The target is a stress responsive alpha/beta barrel protein from Mucilaginibacter.

Target sequence: MITDAFVHNVFFWLKNPADTATFVEGVKGLANIKHLRDVHVGVPVPSDKPIIESSYHVSLLTIFNSVEDHDLYQVDPIHEDFLANYVKQYVERVMVTDSVDA

Starting nanobody, numbered sequentially along the chain: QVQLVESGGGLVQAGGSLRLSCAASGFTGSIDFMRWYRQAPGKEREWVAAIRVDRGATYYADSVKGRFTISRDNAKNTVYLQMNSLKPEDTAVYYCNVREWFDNYGADSYWGQGTQVTVSA

This is the structural model for those sequences.
């Protein structure tokens, strides 16, 4: 069980789905930020089931040991470069969920 | 229209102090942090300090810990950087930054024009 965690989950809808591979390279660059406990970068599994959200293009799961580590991740210059060079250029919509232990 | 106006830079001798200010206005979305970055000639931009708007938590780069203090005047939407025990390696243009968050769009970052800090030996 993942415990003692701040979990930051992000789903990206791209302006042009053809840019997915390029955007994934940008997202993977976030793994170089040293405040992460763990990270997963994904693409949706195709599904026709209405309950499964599969219309996004790229997913990012980041796990931190604390809210402070998440804050330090957010201010890192790598994160700022990601916003300026990838999110602003390629992203149409984003959905974010943040959670801690129940 | 978003505006960030830095002031307080200058020339100072090593061991001296400066206090930078950044007045922020024109935001329509949520702001998470008010931040300071710096960039020396020929170097990449470096994060220096941040203060969280909602709860006042402060964060510092290792290179400035114990010497610099970030603070905020909530009523004026102004952030300060008190820089003590300045060293020649602190010489840089210092930039104020805010990130504005919008529902469903993510975020945009805004930067001031910068203020020069020069620390002589």

All structures and outcomes here are computed predictions, not measurements.

## Design 1: G56→D and F102→L

Grafting G56→D and F102→L onto the starting binder leaves its predicted grip about the same. Neither position, in CDR2 and CDR3 respectively, holds a steady contact with the target before or after, which probably explains the tolerance. Neither replacement is kept.

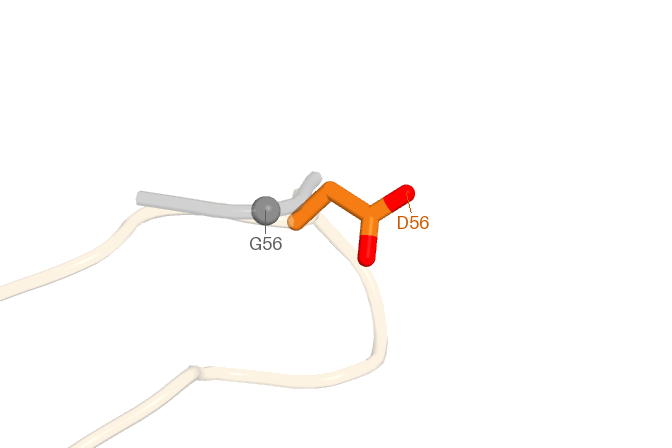
G56→D, with the old side chain gray and the new one orange; target residues, blue in close-ups, are too distant to appear here. Each close-up shows one of several predicted models, with close polar atoms joined by dashes; the text counts only contacts that most of the models share.

## Design 2: Y59→W

With Y59→W, the binder is predicted to bind less tightly. The CDR2 tyrosine lies against target helix residues E68, D71 and L72 and hydrogen-bonds to D71. Tryptophan may be too bulky here, but its modelled placement is too uncertain to tell. Y59 stays.

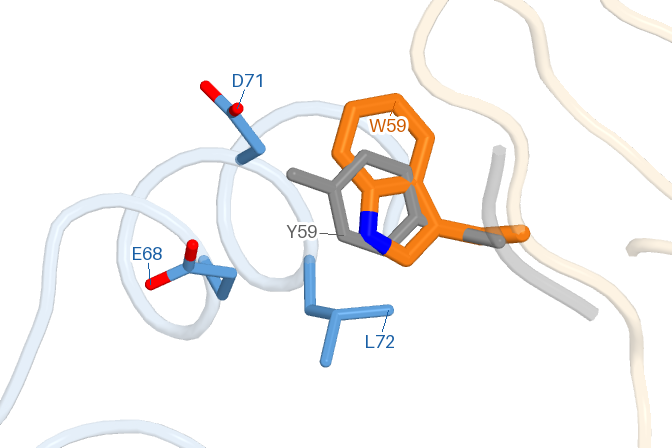
Y59→W beside target E68, D71 and L72.

## Design 3: R52→N

For R52→N, predicted binding stays roughly put. This CDR2 position trades a salt bridge with target D71 for a hydrogen bond and close contact with the same residue, which may compensate. The starting binder remains the best design so far.

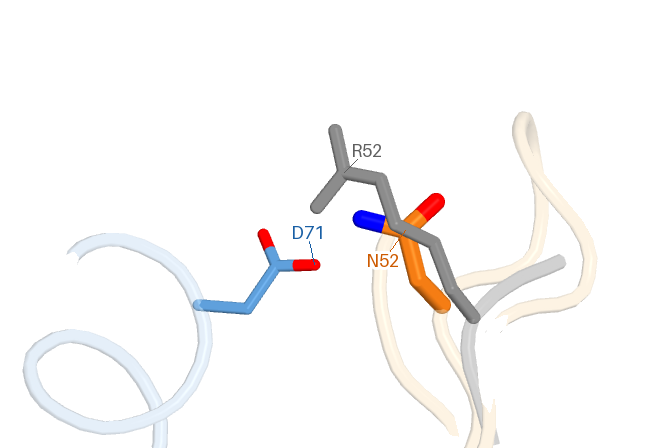
R52→N beside target D71.

## Design 4: Y59→I and G106→P

The takeaway for Y59→I with G106→P is that predicted binding improves. Isoleucine gives up the hydrogen bond to target D71 but still rests against E68, D71 and L72, and adds V75. In CDR3, glycine only grazes target V94, whereas proline settles against L83 and V87 and may stiffen the loop. Both add nonpolar contact, so neither can take sole credit. Both are carried forward.

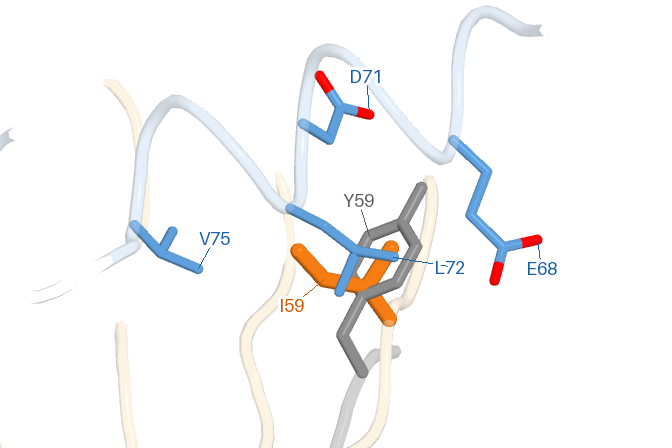
Y59→I among target E68, D71, L72 and V75.

## Design 5: P106→V and A107→P

What P106→V and A107→P do together is reduce predicted binding. Valine contacts target V87 and V91 instead of L83 and V87, and P107 loses alanine's faint contact with target K88. The binder shifts, and its Y105 loses a hydrogen bond to the K88 backbone. Moving the proline may bend CDR3 unfavorably. The pair is dropped.

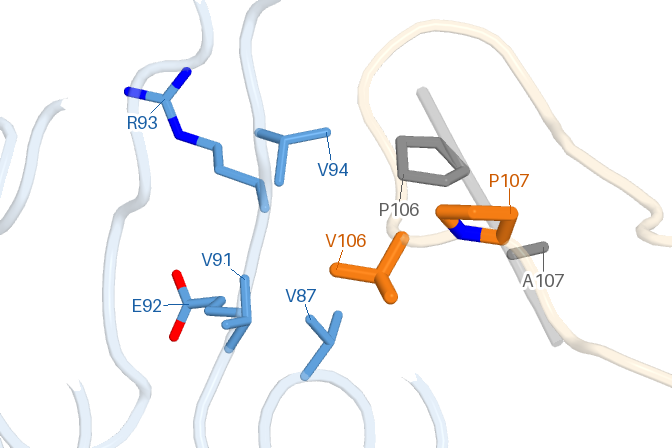
P106→V and A107→P, with the old binder overlaid on the new pose, near target V87, V91, E92, R93 and V94.

## Design 6: F33→S

Grafting F33→S onto the best design so far leaves its modelled grip essentially unchanged. The CDR1 ring covers target D71, Q74 and V75, while serine makes no lasting contact. The binder shifts, and new hydrogen bonds from its Y37 and R99 to target V75 and Q74 may offset the loss. F33 stays.

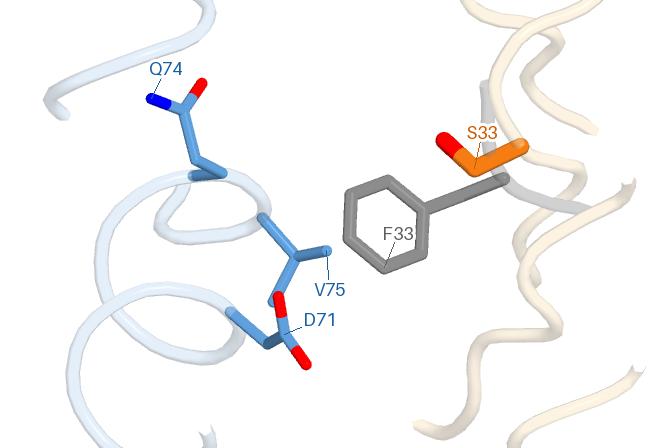
F33→S near target D71, Q74 and V75.

## Design 7: R35→Y

With R35→Y, the binder is expected to bind far less tightly. Tyrosine preserves this CDR1 position's contact with target V75, but offers E80 a hydrogen bond in place of a salt bridge. A neutral ring seems a poor substitute for a flexible positive side chain, and R35 stays.

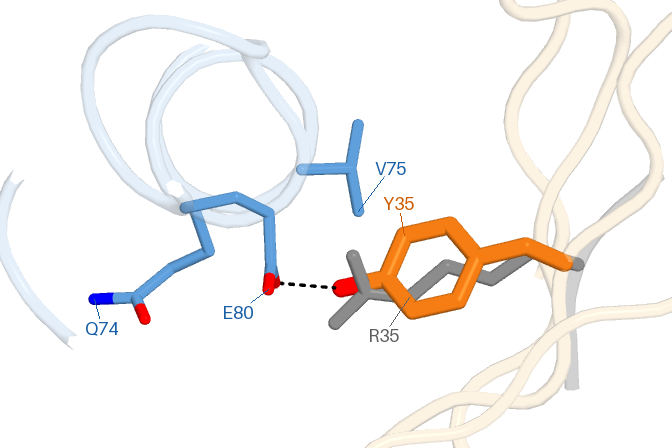
R35→Y near target Q74, V75 and E80.

## Design 8: R55→L

For R55→L, computed binding goes down. The CDR2 arginine forms a salt bridge with target D71, while leucine finds no stable partner. The lost charge pair is the likely cost, and the replacement is discarded.

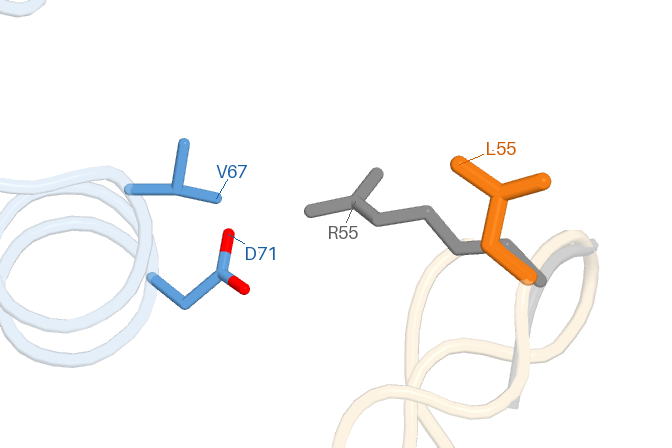
R55→L near target V67 and D71.

## Design 9: R52→N alongside I59 and P106

The takeaway for R52→N, now in a binder carrying I59 and P106, is that predicted binding improves. Arginine lies against target D71 and forms a salt bridge with it, whereas asparagine hardly reaches it. Binder R55 gains contact with target V67, but it does so in design 3 too, so the contacts do not readily explain the gain. The effect evidently depends on the surrounding sequence. N52 is carried forward.

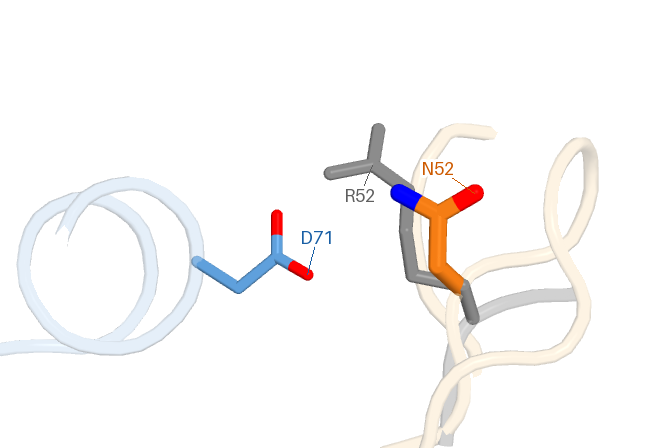
R52→N next to target D71.

## Design 10: N52→L

What N52→L does is reduce modelled binding. Leucine presses against target D71, which asparagine only brushes, while binder F33, R35 and R55 lose their packing against target D71, V75 and V67, respectively. A branched nonpolar group may suit this acidic spot poorly and disturb its neighbors. N52 stays.

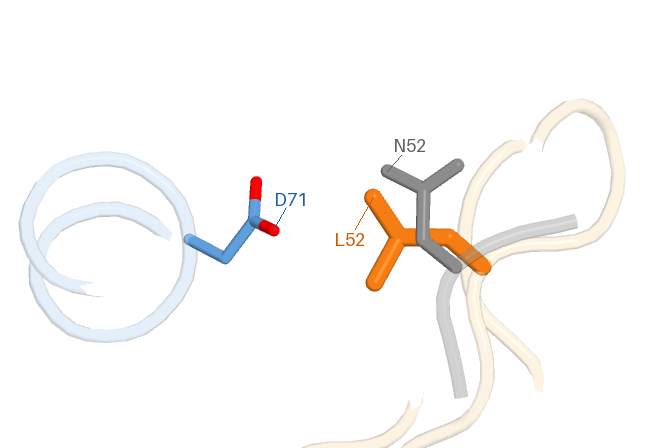
N52→L next to target D71.

## Design 11: A107→G

Grafting A107→G onto the best design so far improves its predicted grip. Alanine has no steady contact, but the glycine backbone hydrogen-bonds to target K88. Binder Y105 also gains hydrogen bonds to the backbone of target V87 and V91, and binder N104 meets target V96. Glycine's flexibility plausibly lets CDR3 seat more closely. G107 is carried forward.

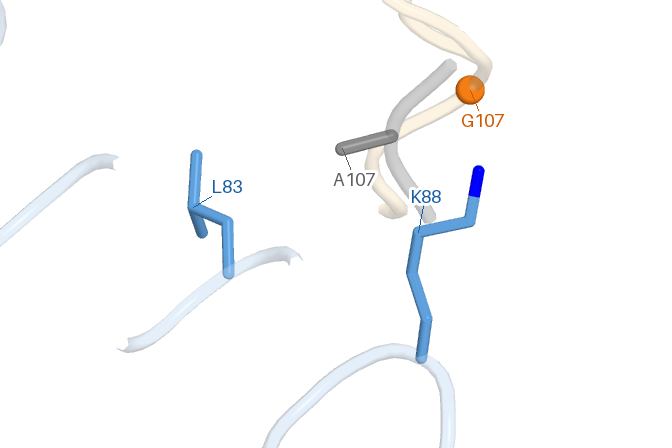
A107→G near target L83 and K88.

## Design 12: R35→S

With R35→S, the binder is predicted to hold the target less tightly. Serine loses the salt bridge to target E80 and most of the contact with V75. Hydrogen bonds gained elsewhere apparently cannot make up for arginine's reach and charge, so R35 stays.

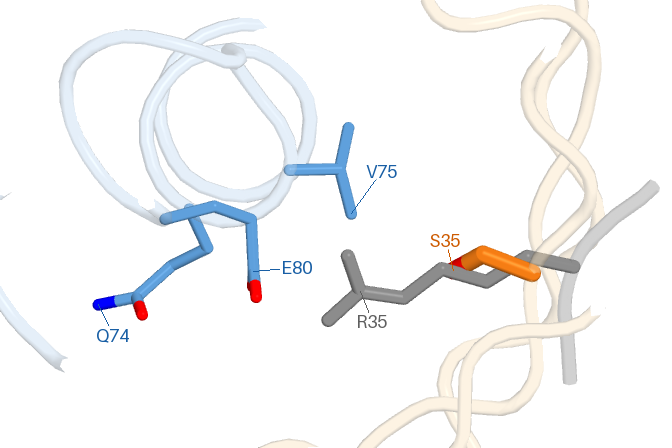
R35→S near target Q74, V75 and E80.

## Design 13: R35→Q and R99→M

For R35→Q with R99→M, predicted binding goes down sharply. Glutamine still touches target V75, and methionine in CDR3 still touches target L83, but both salt bridges to E80 disappear. That probably drives the drop, though the two replacements cannot be separated. Neither is kept.

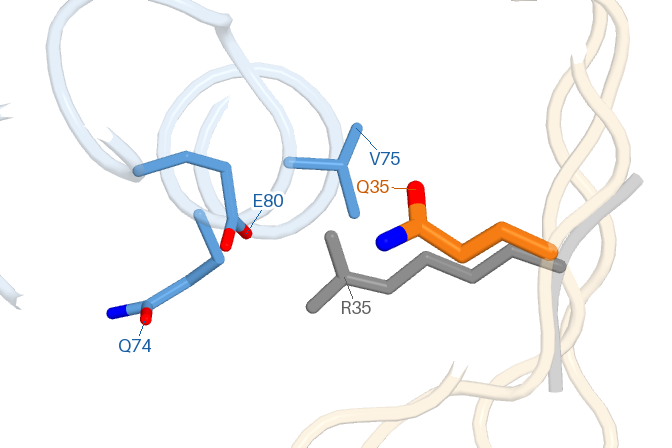
R35→Q near target Q74, V75 and E80.

## Design 14: S109→N

The takeaway for S109→N is that computed binding holds about steady. Serine has no persistent contact from this CDR3 position, while asparagine hydrogen-bonds to target E80. With two binder arginines already on that carboxylate, another partner may add little. S109 stays.

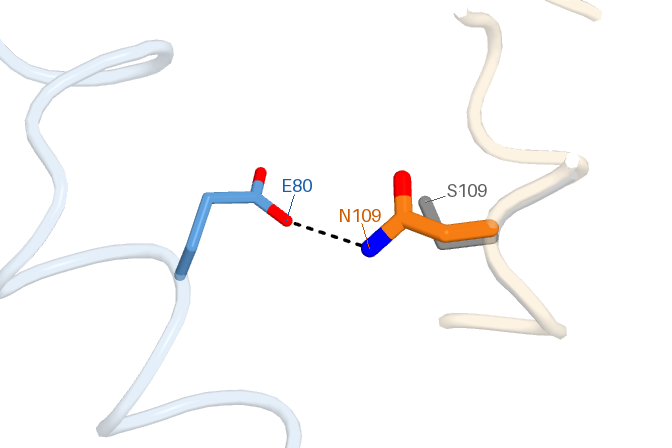
S109→N beside target E80.

## Design 15: R35→H and P106→D

What R35→H and P106→D do together is greatly reduce predicted binding. Histidine retains contact with target V75 but loses the E80 salt bridge. Aspartate trades proline's contacts with target L83 and V87 for a salt bridge to K88. Either loss could contribute, and the new charge pair does not appear to cover them. Both replacements are dropped.

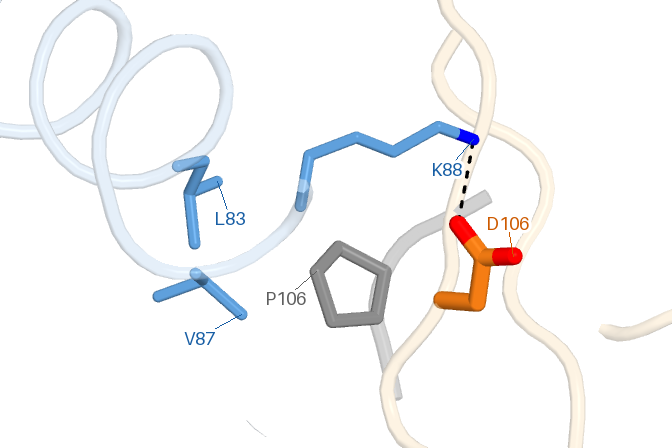
P106→D near target L83, V87 and K88.

## Design 16: D54→S

Grafting D54→S onto the best design so far leaves its expected grip much the same. Neither side chain steadily engages the target from this CDR2 position, so the charge seems dispensable. The replacement is not kept.

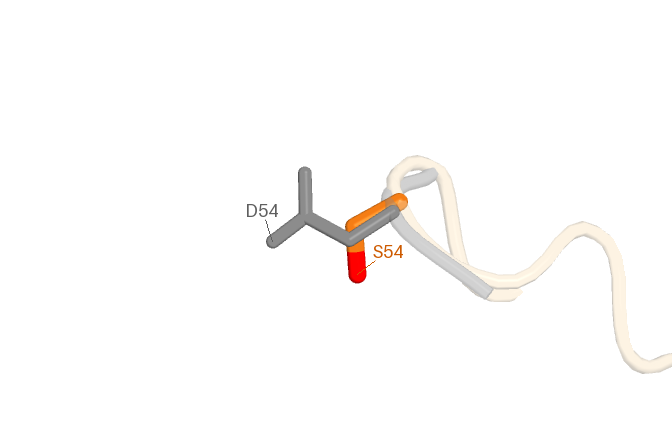
D54→S, with no target residue close enough to show.

## Design 17: D54→E

With D54→E, the binder is predicted to bind about as tightly. The longer acid also finds no regular partner on the target, consistent with a position outside the interface. D54 stays.

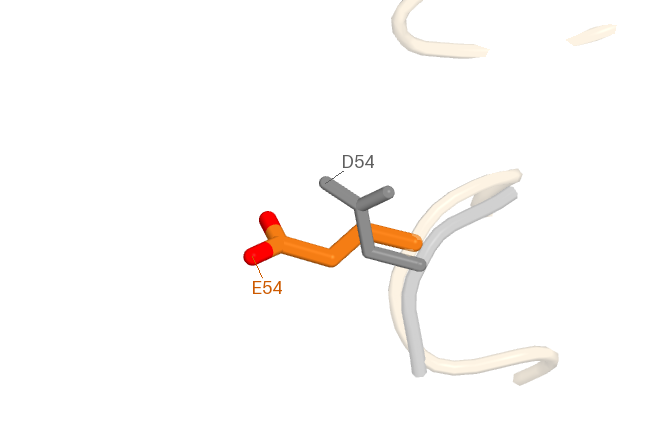
D54→E, with no target residue near enough to draw.

## Design 18: I59→V and G107→K

For I59→V with G107→K, modelled binding goes down. The shorter valine keeps contact with target L72 but loses E68, D71 and V75. Lysine gives up glycine's backbone hydrogen bond to target K88 and only skims that like-charged residue. Either replacement could be responsible, and neither is kept.

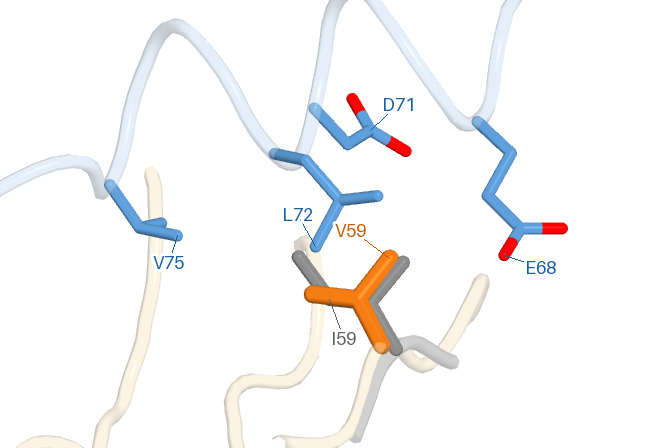
I59→V among target E68, D71, L72 and V75.

## What the predictions favor

The best design overall is design 11, which carries R52→N, Y59→I, G106→P and A107→G. It is predicted to bind far better than the starting nanobody, with a confidently modelled interface.

Final sequence: QVQLVESGGGLVQAGGSLRLSCAASGFTGSIDFMRWYRQAPGKEREWVAAINVDRGATIYADSVKGRFTISRDNAKNTVYLQMNSLKPEDTAVYYCNVREWFDNYPGDSYWGQGTQVTVSA

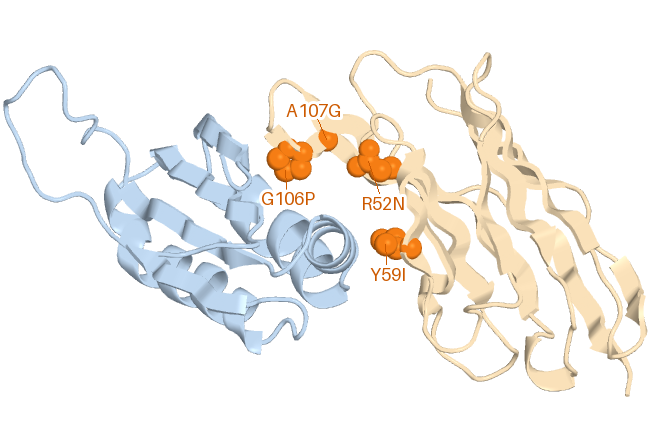
The final complex, with the target pale blue, the binder pale orange and side chains that differ from the start as orange spheres.

The predictions favor positive charge facing the target's acidic helix residues: binder R35 and R99 at E80, and binder R55 at D71. The evidence is strongest for R35, since every design that replaces it fares worse, while R99 is never changed alone. At binder position 52, small, polar asparagine is preferred to leucine, and to arginine once I59 and P106 are present.

They also favor compact nonpolar side chains on the helices, with binder I59 against target L72 and V75, and binder P106 against target L83 and V87, although these two are supported as a pair. Binder W47 and W101 contribute to the same patches. Glycine is favored at binder position 107, where it appears to help CDR3 hydrogen-bond to target V87, K88 and V91, beside the salt bridge from binder D108 to K88.

The predictions argue against removing the charge at binder 35 or 55 and against tryptophan at 59. Paired replacements also caution against moving or replacing the proline, shortening I59 or putting lysine at 107. The replacements tried at binder 33, 54, 56, 102 and 109 make little predicted difference.